# Mutations in a minibinder against Zymobacter serine acetyltransferase

The target is serine acetyltransferase from Zymobacter.

Target sequence: MASPRYAHLKRCLKAEVLRKRPAFSWWAIAGRLLCEKEKRFYFLWRLAEYLHTSPSRAQHWLAQKITHRLYYAYGCDIELGTCIGPGLRIRHYSGIVINKHAHIGANCTLRQNTTIGAASPDISRITLGDNVSVGANVCIVGDNLQIGNNVTIGAAAFINKNIADNSVCYSRHVLVIREKELGEQTL

Starting minibinder: SRKEEAREVLERILESIERKAGHGNEDSIMIAIGIFFILLENEDDDDDVDEKELEEMVDVVDLFLL

Backbone model:
């Protein structure tokens, strides 16, 4: 087993399952997963990440099974091969779809109905830095898209441009309100 | 030995899969199998996992398998 793979797993589980307390131990992990079942998403995803990088066919099989379980149970589709730094937060799991070409830094927040997708399937790379907060219903699409550190993306934004470190970006939407014309809708 | 211990854990995992399949215990089984694979990969490598940690991992697998 590669030492960096296991160290990464433990760092992620500490940050995502245990958070501030207690210190890492497998008993602490077990207790949290029994008491706070929503935390099982982080454990199972990090487990799939770990298993996916193994040369073992059995581990790859289990990683795929875990991915299917996460999609079924949470409505969350983060492809195997996606790289995500420690401290991931997901606020409302459903509708998240992330392409395997995404590289996401540490301490990022994702929200429901967010898509990170590549335009070209073979060699695209979408990079988000550290401390990125992604609003609900955001679509991040590109081939070689770079989003810097400490970026906040407002809800419903469509992102197809590079974003510098320490930025806030959002779309402004114009709401049009008018009275219905007589007979316009009868039901 | 550790290899005999690991085989016994694997047999319990396989029996649990047969017994629990389709009964809503999939998360617990996946957790147990996953921790078991981590245990196997660290059996011969003392740099990252010490004996106490290995014992904890075995106990946690047992907990999720009952």
């Amino acid at each position: 087993m590669a030492s960096p793979r296991y160290a990464h797993l433990k760092r992620c589980l500490k940050a995502e399952v245990l958070r501030k307390r207690p210190a890492f131990s497998w008993w602490a992990i077990a207790g949290r997963l029994l008491c706070e079942k929503e935390k099982r998403f982080y454990f199972l995803w990090r487990l799939a990440e770990y298993l996916h990088t193994s040369p073992s066919r059995a581990q790859h099989w289990l990683a795929q099974k875990i991915t299917h379980r996460l999609y079924y149970a949470y409505g969350c589709d983060i492809e195997l091969g996606t790289c995500i730094g420690p401290g991931l937060r997901i606020r409302h799991y459903s509708g998240i779809v992330i392409n395997k070409h995404a590289h996401i830094g540490a301490n990022c927040t994702l929200r429901q109905n967010t898509t990170i997708g590549a335009a070209s399937p073979d060699i695209s790379r979408i990079t988000l830095g550290d401390n990125v907060s992604v609003g609900a219903n955001v679509c991040i699409v590109g081939d070689n898209l770079q989003i810097g550190n400490n970026v906040t993306i407002g809800a419903a934004a469509f992102i197809n441009k590079n974003i510098a470190d320490n930025s806030v970006c959002y779309s402004r939407h114009v709401l049009v309100i008018r009275e219905k014309e007589l007979g316009e809708q009868t039901l | 030995s550790r290899k005999e211990e690991a085989r016994e854990v694997l047999e319990r995992i396989l029996e649990s899969i047969e017994r629990k399949a389709g009964h809503g215990n999939e998360d617990s089984i996946m957790i147990a199998i996953g921790i078991f694979f981590i245990l196997l990969e660290n059996e011969d490598d003392d740099d990252d996992v010490d004996e106490k940690e290995l014992e904890e991992m075995v106990d946690v697998v047992d907990l999720f398998l009952l």

Every structure and binding effect described here is a computed prediction, and nothing has been measured.

## Trial 1: E56K

E56K scores far below the starting design, which remains the baseline, the best design so far. Glu56, in the binder's third helix, hydrogen-bonds to the backbone of target Trp26 and rests against Trp27. With lysine, the complex cannot be modelled reliably. Target Trp26 begins a helix, where exposed backbone NH groups suit a carboxylate, so a positive side chain that cannot accept their hydrogen bonds is plausibly a poor match.

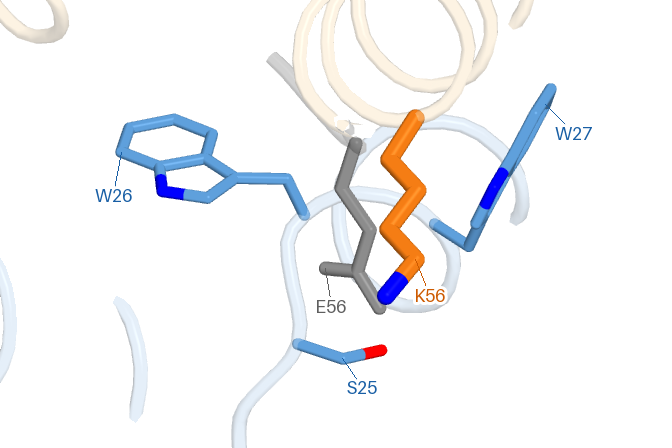
E56K, laid onto the earlier pose, is shown with the old side chain in gray, the new one in orange, and target Ser25, Trp26 and Trp27 in blue. Here and below, any dashes link polar atoms that lie close in one sampled model; the text counts only contacts that most of the models share.

## Trial 2: I31F

The I31F variant scores below the baseline and is dropped. Ile31, in the binder's second helix, lies against target Phe43, whereas the phenylalanine variant has no dependable placement. Both side chains are hydrophobic, so the size or shape of the ring is the likelier difficulty.

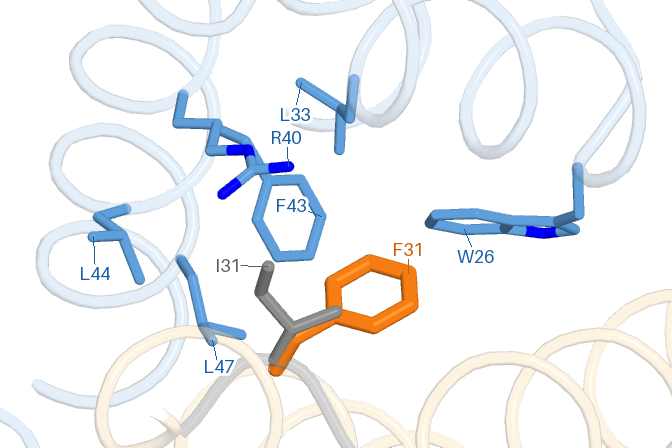
I31F is shown among target Trp26, Leu33, Arg40, Phe43, Leu44 and Leu47.

## Trial 3: E26F

E26F scores above the baseline and is carried forward. Glu26, early in the binder's second helix, forms a salt bridge with target Arg69, while phenylalanine makes no lasting contact with the target. The contacts do not explain the gain, although it suggests that this salt bridge is dispensable.

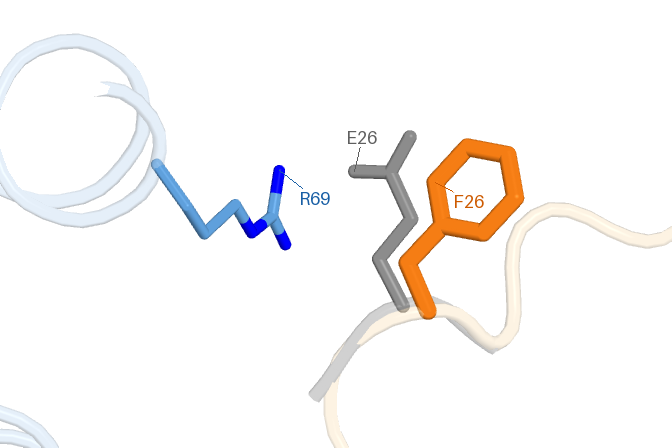
E26F is shown beside target Arg69.

## Trial 4: I33M and E56M

Together, I33M and E56M score below the baseline, and neither is kept. Methionine at binder position 33, in the second helix, touches target Leu62 as isoleucine does. Met56 spreads across target Ser25, Trp26 and Trp27 but gives up the glutamate's backbone hydrogen bond. The added surface contact may not repay that loss, though either mutation could be responsible.

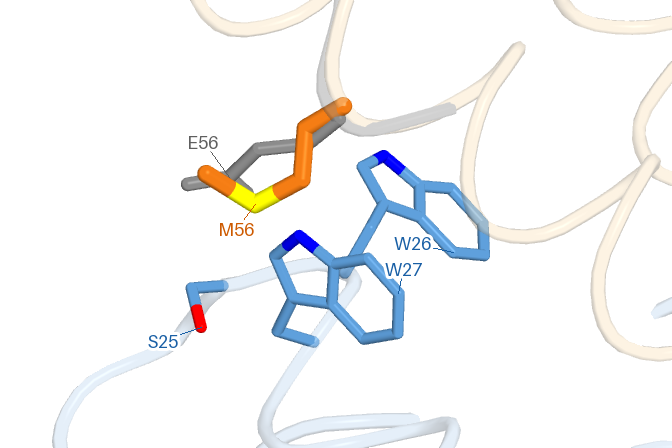
E56M is shown with target Ser25, Trp26 and Trp27.

## Trial 5: E41I and E56F

Combining E41I with E56F gives a variant that scores far below the baseline and is discarded. In the starting design, Glu41 of the binder's second helix forms a salt bridge with target Arg5 and hydrogen bonds with Tyr50 and Gln59. Isoleucine can supply none of these, nor can Phe56 replace the glutamate's bond to the target backbone. No reliable complex emerges, possibly because two polar anchors disappear at once.

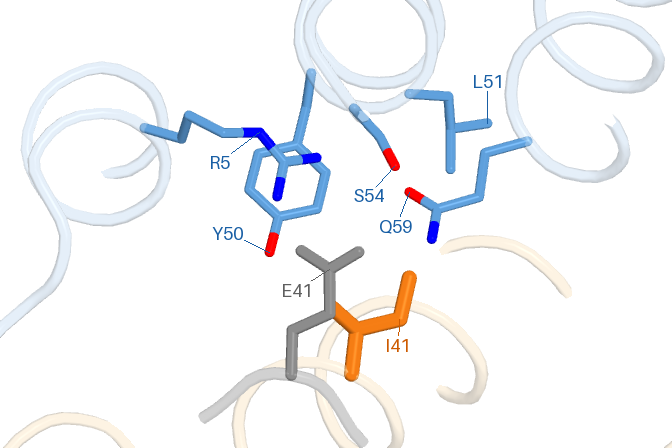
E41I is shown near target Arg5, Tyr50, Leu51, Ser54 and Gln59.

## Trial 6: E53H and E56L

The pair E53H and E56L scores below the baseline and is not retained. Glu53, in the binder's third helix, hydrogen-bonds to target Tyr6 and pairs with Lys10, but histidine holds no persistent contact. Leu56 still touches target Trp27, without the backbone bond to Trp26.

The binder also shifts. Its Asp27, Met30 and Ile31 reach target Leu44, Leu62 and Arg40, respectively, while its Ile33 and Phe37 leave Leu62 and its Met30 leaves Arg69. The two glutamates may therefore help to set the position of the whole binder.

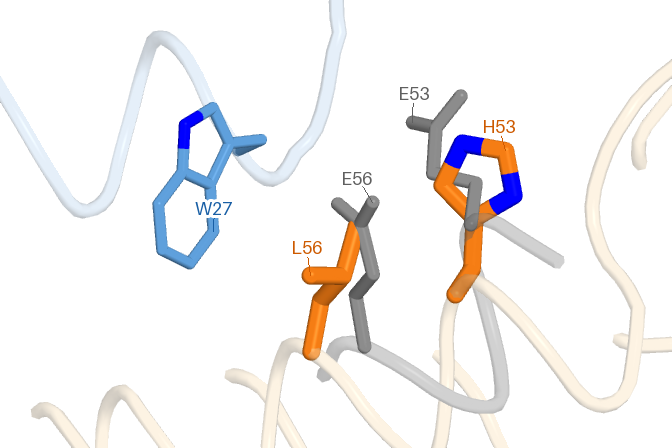
E53H and E56L are shown with target Trp27, with the old binder laid onto the new pose.

## Trial 7: S28Y and E53F

With S28Y and E53F, the design scores far below the baseline, which stands. Ser28, in the binder's second helix, only grazes target Arg40, and tyrosine adds considerable bulk there. Phe53 cannot reproduce the glutamate's polar bonds to target Tyr6 and Lys10. The variant's placement is uncertain, so crowding and lost charge pairing are both possible causes.

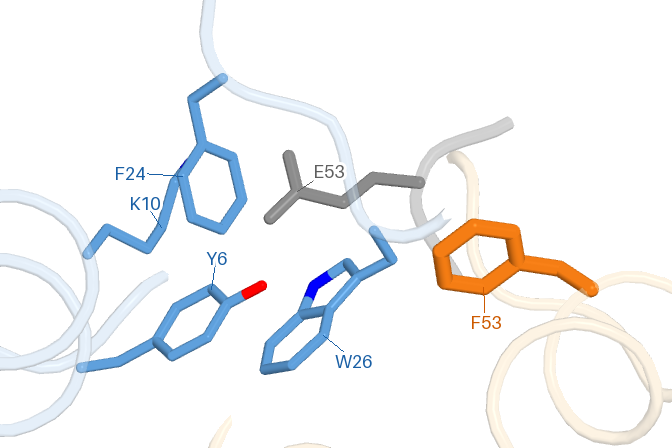
E53F, laid onto the earlier pose, is shown with target Tyr6, Lys10, Phe24 and Trp26.

## Trial 8: F37L and F64L

F37L with F64L scores far below the baseline, so both phenylalanines stay. In the binder's second helix, Phe37 sits against target Leu51, Gln59 and Leu62. In its third, Phe64 covers target Ala30, Leu33 and Leu34. The double leucine variant yields no trustworthy complex. Leucine is hydrophobic but smaller, which suggests that at least one of these sites needs the broad face of a ring.

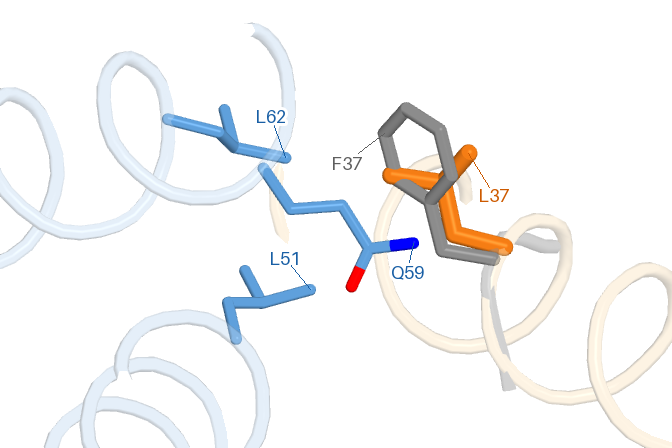
F37L is shown with target Leu51, Gln59 and Leu62.

## Trial 9: S28N and D48P

The variant carrying S28N and D48P scores above the baseline and replaces it. Where serine only brushes target Arg40, the binder's Asn28 forms a hydrogen bond with it. In the loop between the binder's second and third helices, Asp48 has no stable target contact, and proline just reaches target Met1. The longer polar side chain at 28 may help, as may a stiffer, less acidic loop, but their contributions cannot be separated.

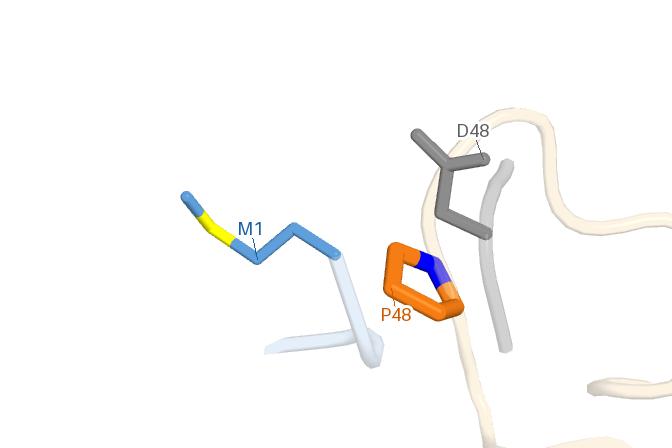
D48P is shown next to target Met1.

## Trial 10: I35M and P48L

I35M and P48L together score below the baseline and are set aside. At position 35 of the binder's second helix, methionine meets the same target residues as isoleucine, Trp26 and Phe43. Leu48 touches target Ser3 in place of the proline's faint contact with Met1, and binder Ile31 loses target Leu33. Both replacements are more flexible than the residues they displace, which may cost more than the new contact returns.

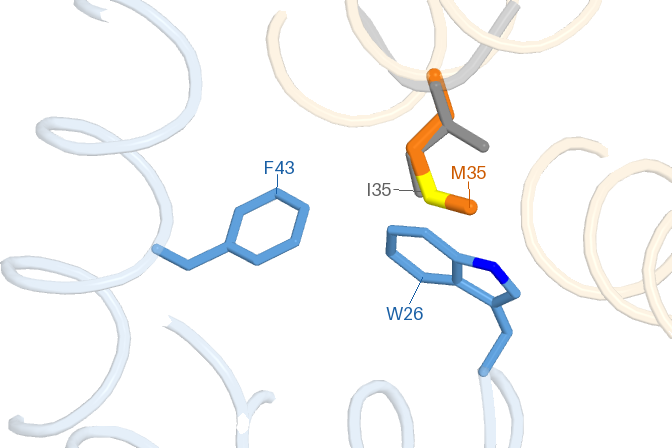
I35M is shown with target Trp26 and Phe43.

## Trial 11: F26E and I33Q

F26E with I33Q scores far above the baseline, and both mutations are adopted, restoring the original glutamate at binder position 26. Neither residue at 26 holds a consistent target contact in this comparison, and Gln33 lies against target Leu62 just as isoleucine does. Elsewhere, binder Met30 gains target Lys65 and binder Phe37 gains Ala58, while binder Asn42 loses a hydrogen bond to target Tyr50.

Glutamine may suit a partly exposed site, with its carbon atoms against the leucine and its amide toward water. Still, the contacts do not account for so large a gain, and neither mutation is tested alone in this background.

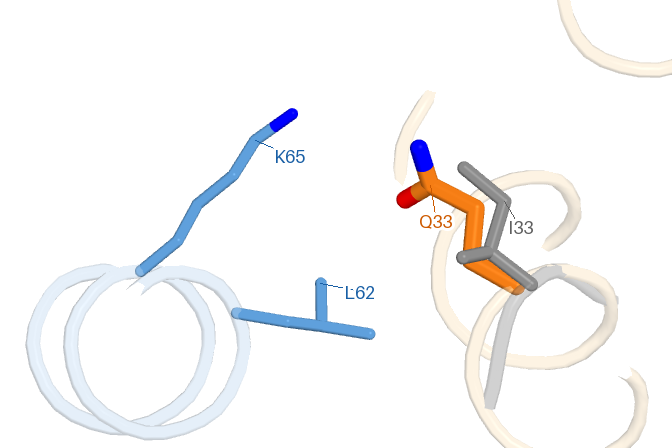
I33Q is shown with target Leu62 and Lys65.

## Trial 12: G34Q

On its own, G34Q scores far below the baseline and is rejected. Gly34, in the middle of the binder's second helix, comes just within reach of target Leu47 and Leu62. With glutamine, the binder has no well-defined position on the target. Having no side chain probably lets the helix approach closely, whereas glutamine would force a long polar group into a tight hydrophobic space.

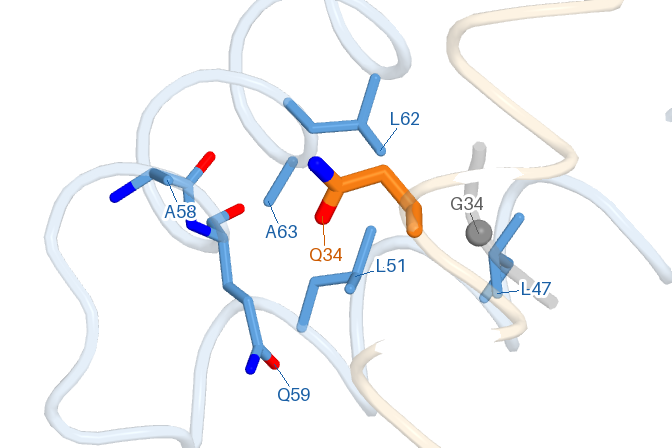
G34Q, laid onto the earlier pose, is shown among target Leu47, Leu51, Ala58, Gln59, Leu62 and Ala63.

## Trial 13: M57Y and V60F

Introducing M57Y and V60F produces a design that scores far below the baseline, and it is not pursued. Met57 and Val60, in the binder's third helix, both contact target Trp26. Neither aromatic replacement does: Tyr57 meets Trp27 instead, and Phe60 keeps only Trp27 and Ala30.

The binder's second helix is affected too. Ile31 trades target Leu33 for Arg40 and Leu44, Ile35 gains Ala30, and Met30 and Gln33 lose Lys65 and Leu62, respectively. One or both rings may be too large to fit around target Trp26.

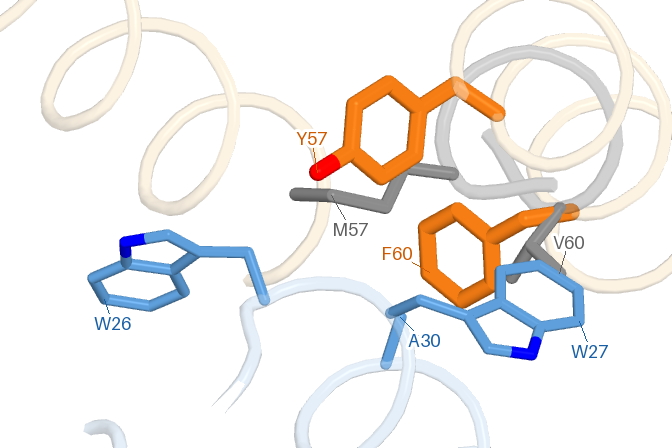
M57Y and V60F are shown with target Trp26, Trp27 and Ala30, with the old binder laid onto the new pose.

## Trial 14: M30V and V49A

M30V paired with V49A scores below the baseline, which is retained. Met30, in the binder's second helix, extends along target Lys65, Ile66 and Arg69, while the shorter valine touches Leu62 and Ile66. In the binder's loop, Val49 leans on target Tyr6, a contact that alanine loses.

Binder Asn42 gains hydrogen bonds to target Ser3 and Tyr50, but binder Gln33, Phe37 and Asp47 lose Leu62, Ala58 and Met1, respectively. The new polar bonds apparently do not compensate for the reduced packing.

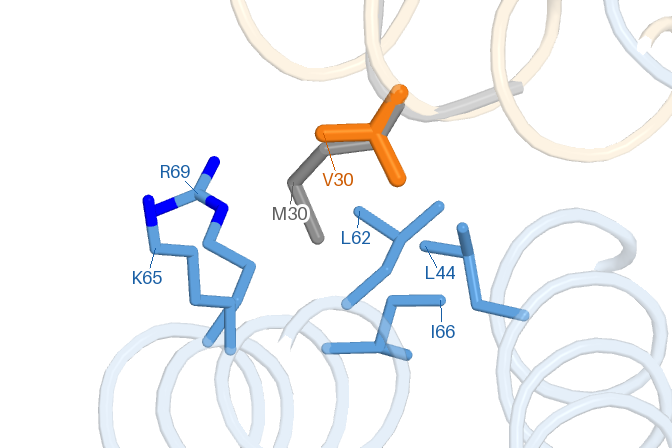
M30V is shown with target Leu44, Leu62, Lys65, Ile66 and Arg69.

## Trial 15: D27E and E41D

Exchanging the acids through D27E and E41D scores above the baseline, and the pair is carried forward. Asp27, in the binder's second helix, forms a salt bridge with target Arg69. Glutamate, one methylene longer, bridges both Arg40 and Arg69, hydrogen-bonds to Tyr74 and rests against Leu44. Binder Glu26 also regains its salt bridge with target Arg69.

The shorter Asp41 keeps the links to target Arg5 and Gln59 and adds a hydrogen bond to Tyr50, which Glu41 lacks in the baseline. Each acid seems better matched in length to its site, although the gain belongs to the pair.

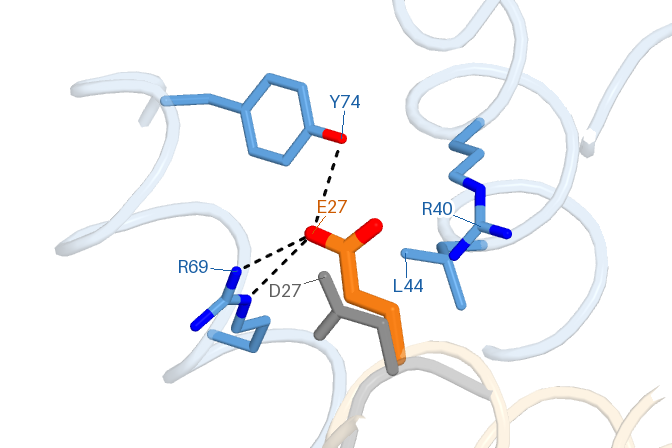
D27E is shown with target Arg40, Leu44, Arg69 and Tyr74.

## Trial 16: N42L and D47E

N42L with D47E scores about level with the baseline and is not adopted. Asn42, in the binder's second helix, has no regular target partner, whereas leucine reaches target Tyr6. In the binder's loop, Asp47 hydrogen-bonds to the backbone of target Met1, which glutamate only skims. A gain and a loss may cancel, or neither contact may matter much.

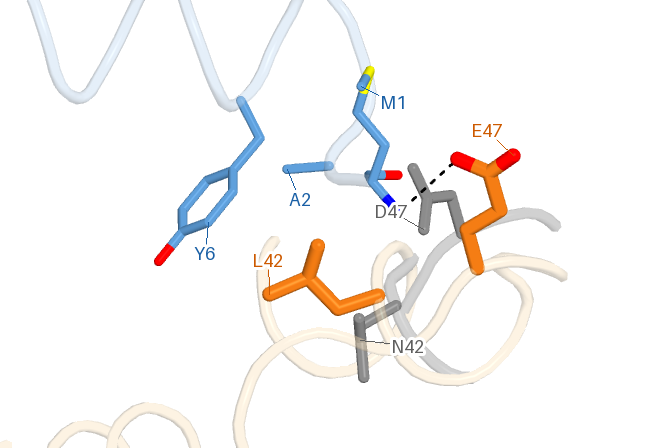
N42L and D47E are shown with target Met1, Ala2 and Tyr6.

## Trial 17: N25Y and V49F

The combination of N25Y and V49F scores below the baseline and is left out. Asn25, in the loop before the binder's second helix, lightly touches target Arg40, and tyrosine finds no lasting partner. Phe49 contacts target Tyr6 as valine does, while binder Glu53 loses its contact with target Trp26. The rings add bulk without reaching new partners, and Phe49 may disturb the nearby glutamate.

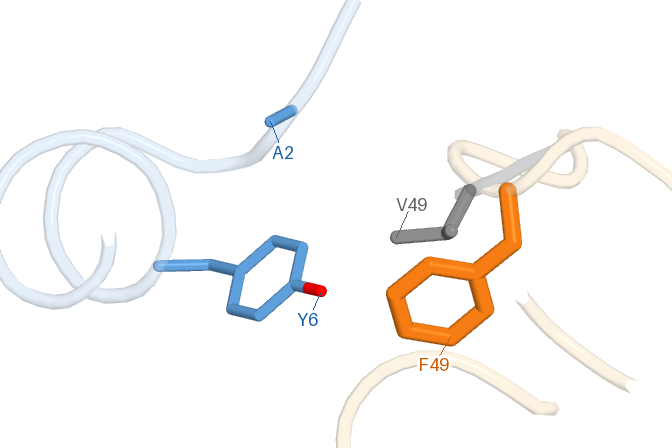
V49F is shown with target Ala2 and Tyr6.

## The final design

The best design is the one from trial 15. It differs from the start by D27E, S28N, I33Q, E41D and D48P, scores far above it, and has a confidently predicted interface.

Final minibinder: SRKEEAREVLERILESIERKAGHGNEENIMIAQGIFFILLDNEDDDDPVDEKELEEMVDVVDLFLL

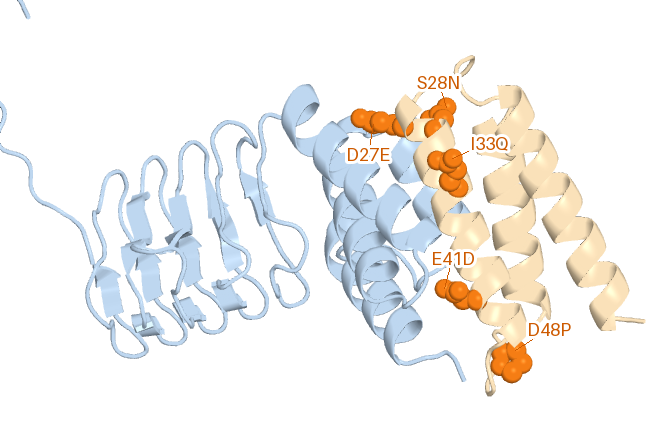
The whole final complex is shown with the target in pale blue, the binder in pale orange, and the side chains that differ from the start as orange spheres.

## What the predictions favor against this target

The predictions favor a closely fitted hydrophobic core on the binder's second and third helices. Binder Ile31, Ile35, Ile38, Met57 and Val60 cover the target surface around Trp26 and Phe43, and Gly34 leaves room for target Leu47 and Leu62. Binder Phe37 and Phe64 present rings to leucine-rich patches, while the long Met30 and the small, branched Val49 reach target Ile66 and Tyr6, respectively.

Around this core, the modelled interface prefers acids of suitable length: binder Glu27 for target Arg40 and Arg69, Asp41 for Arg5, Tyr50 and Gln59, Glu53 for Tyr6 and Lys10, and Glu56 for the backbone of Trp26. Neutral amides at binder positions 28 and 33 and proline at 48 belong to improved designs, although each arrives with a second mutation.

The clearest changes to avoid, each tested alone, are lysine at binder position 56, glutamine at 34 and phenylalanine at 31. Paired mutations also argue against removing the acids at 41, 53 and 56, shrinking the side chains at 30 and 49 or at 37 and 64, and placing rings at 57 and 60. Overall, predicted binding is best when the core keeps its shape and the polar side chains at its edge are long enough to meet their partners.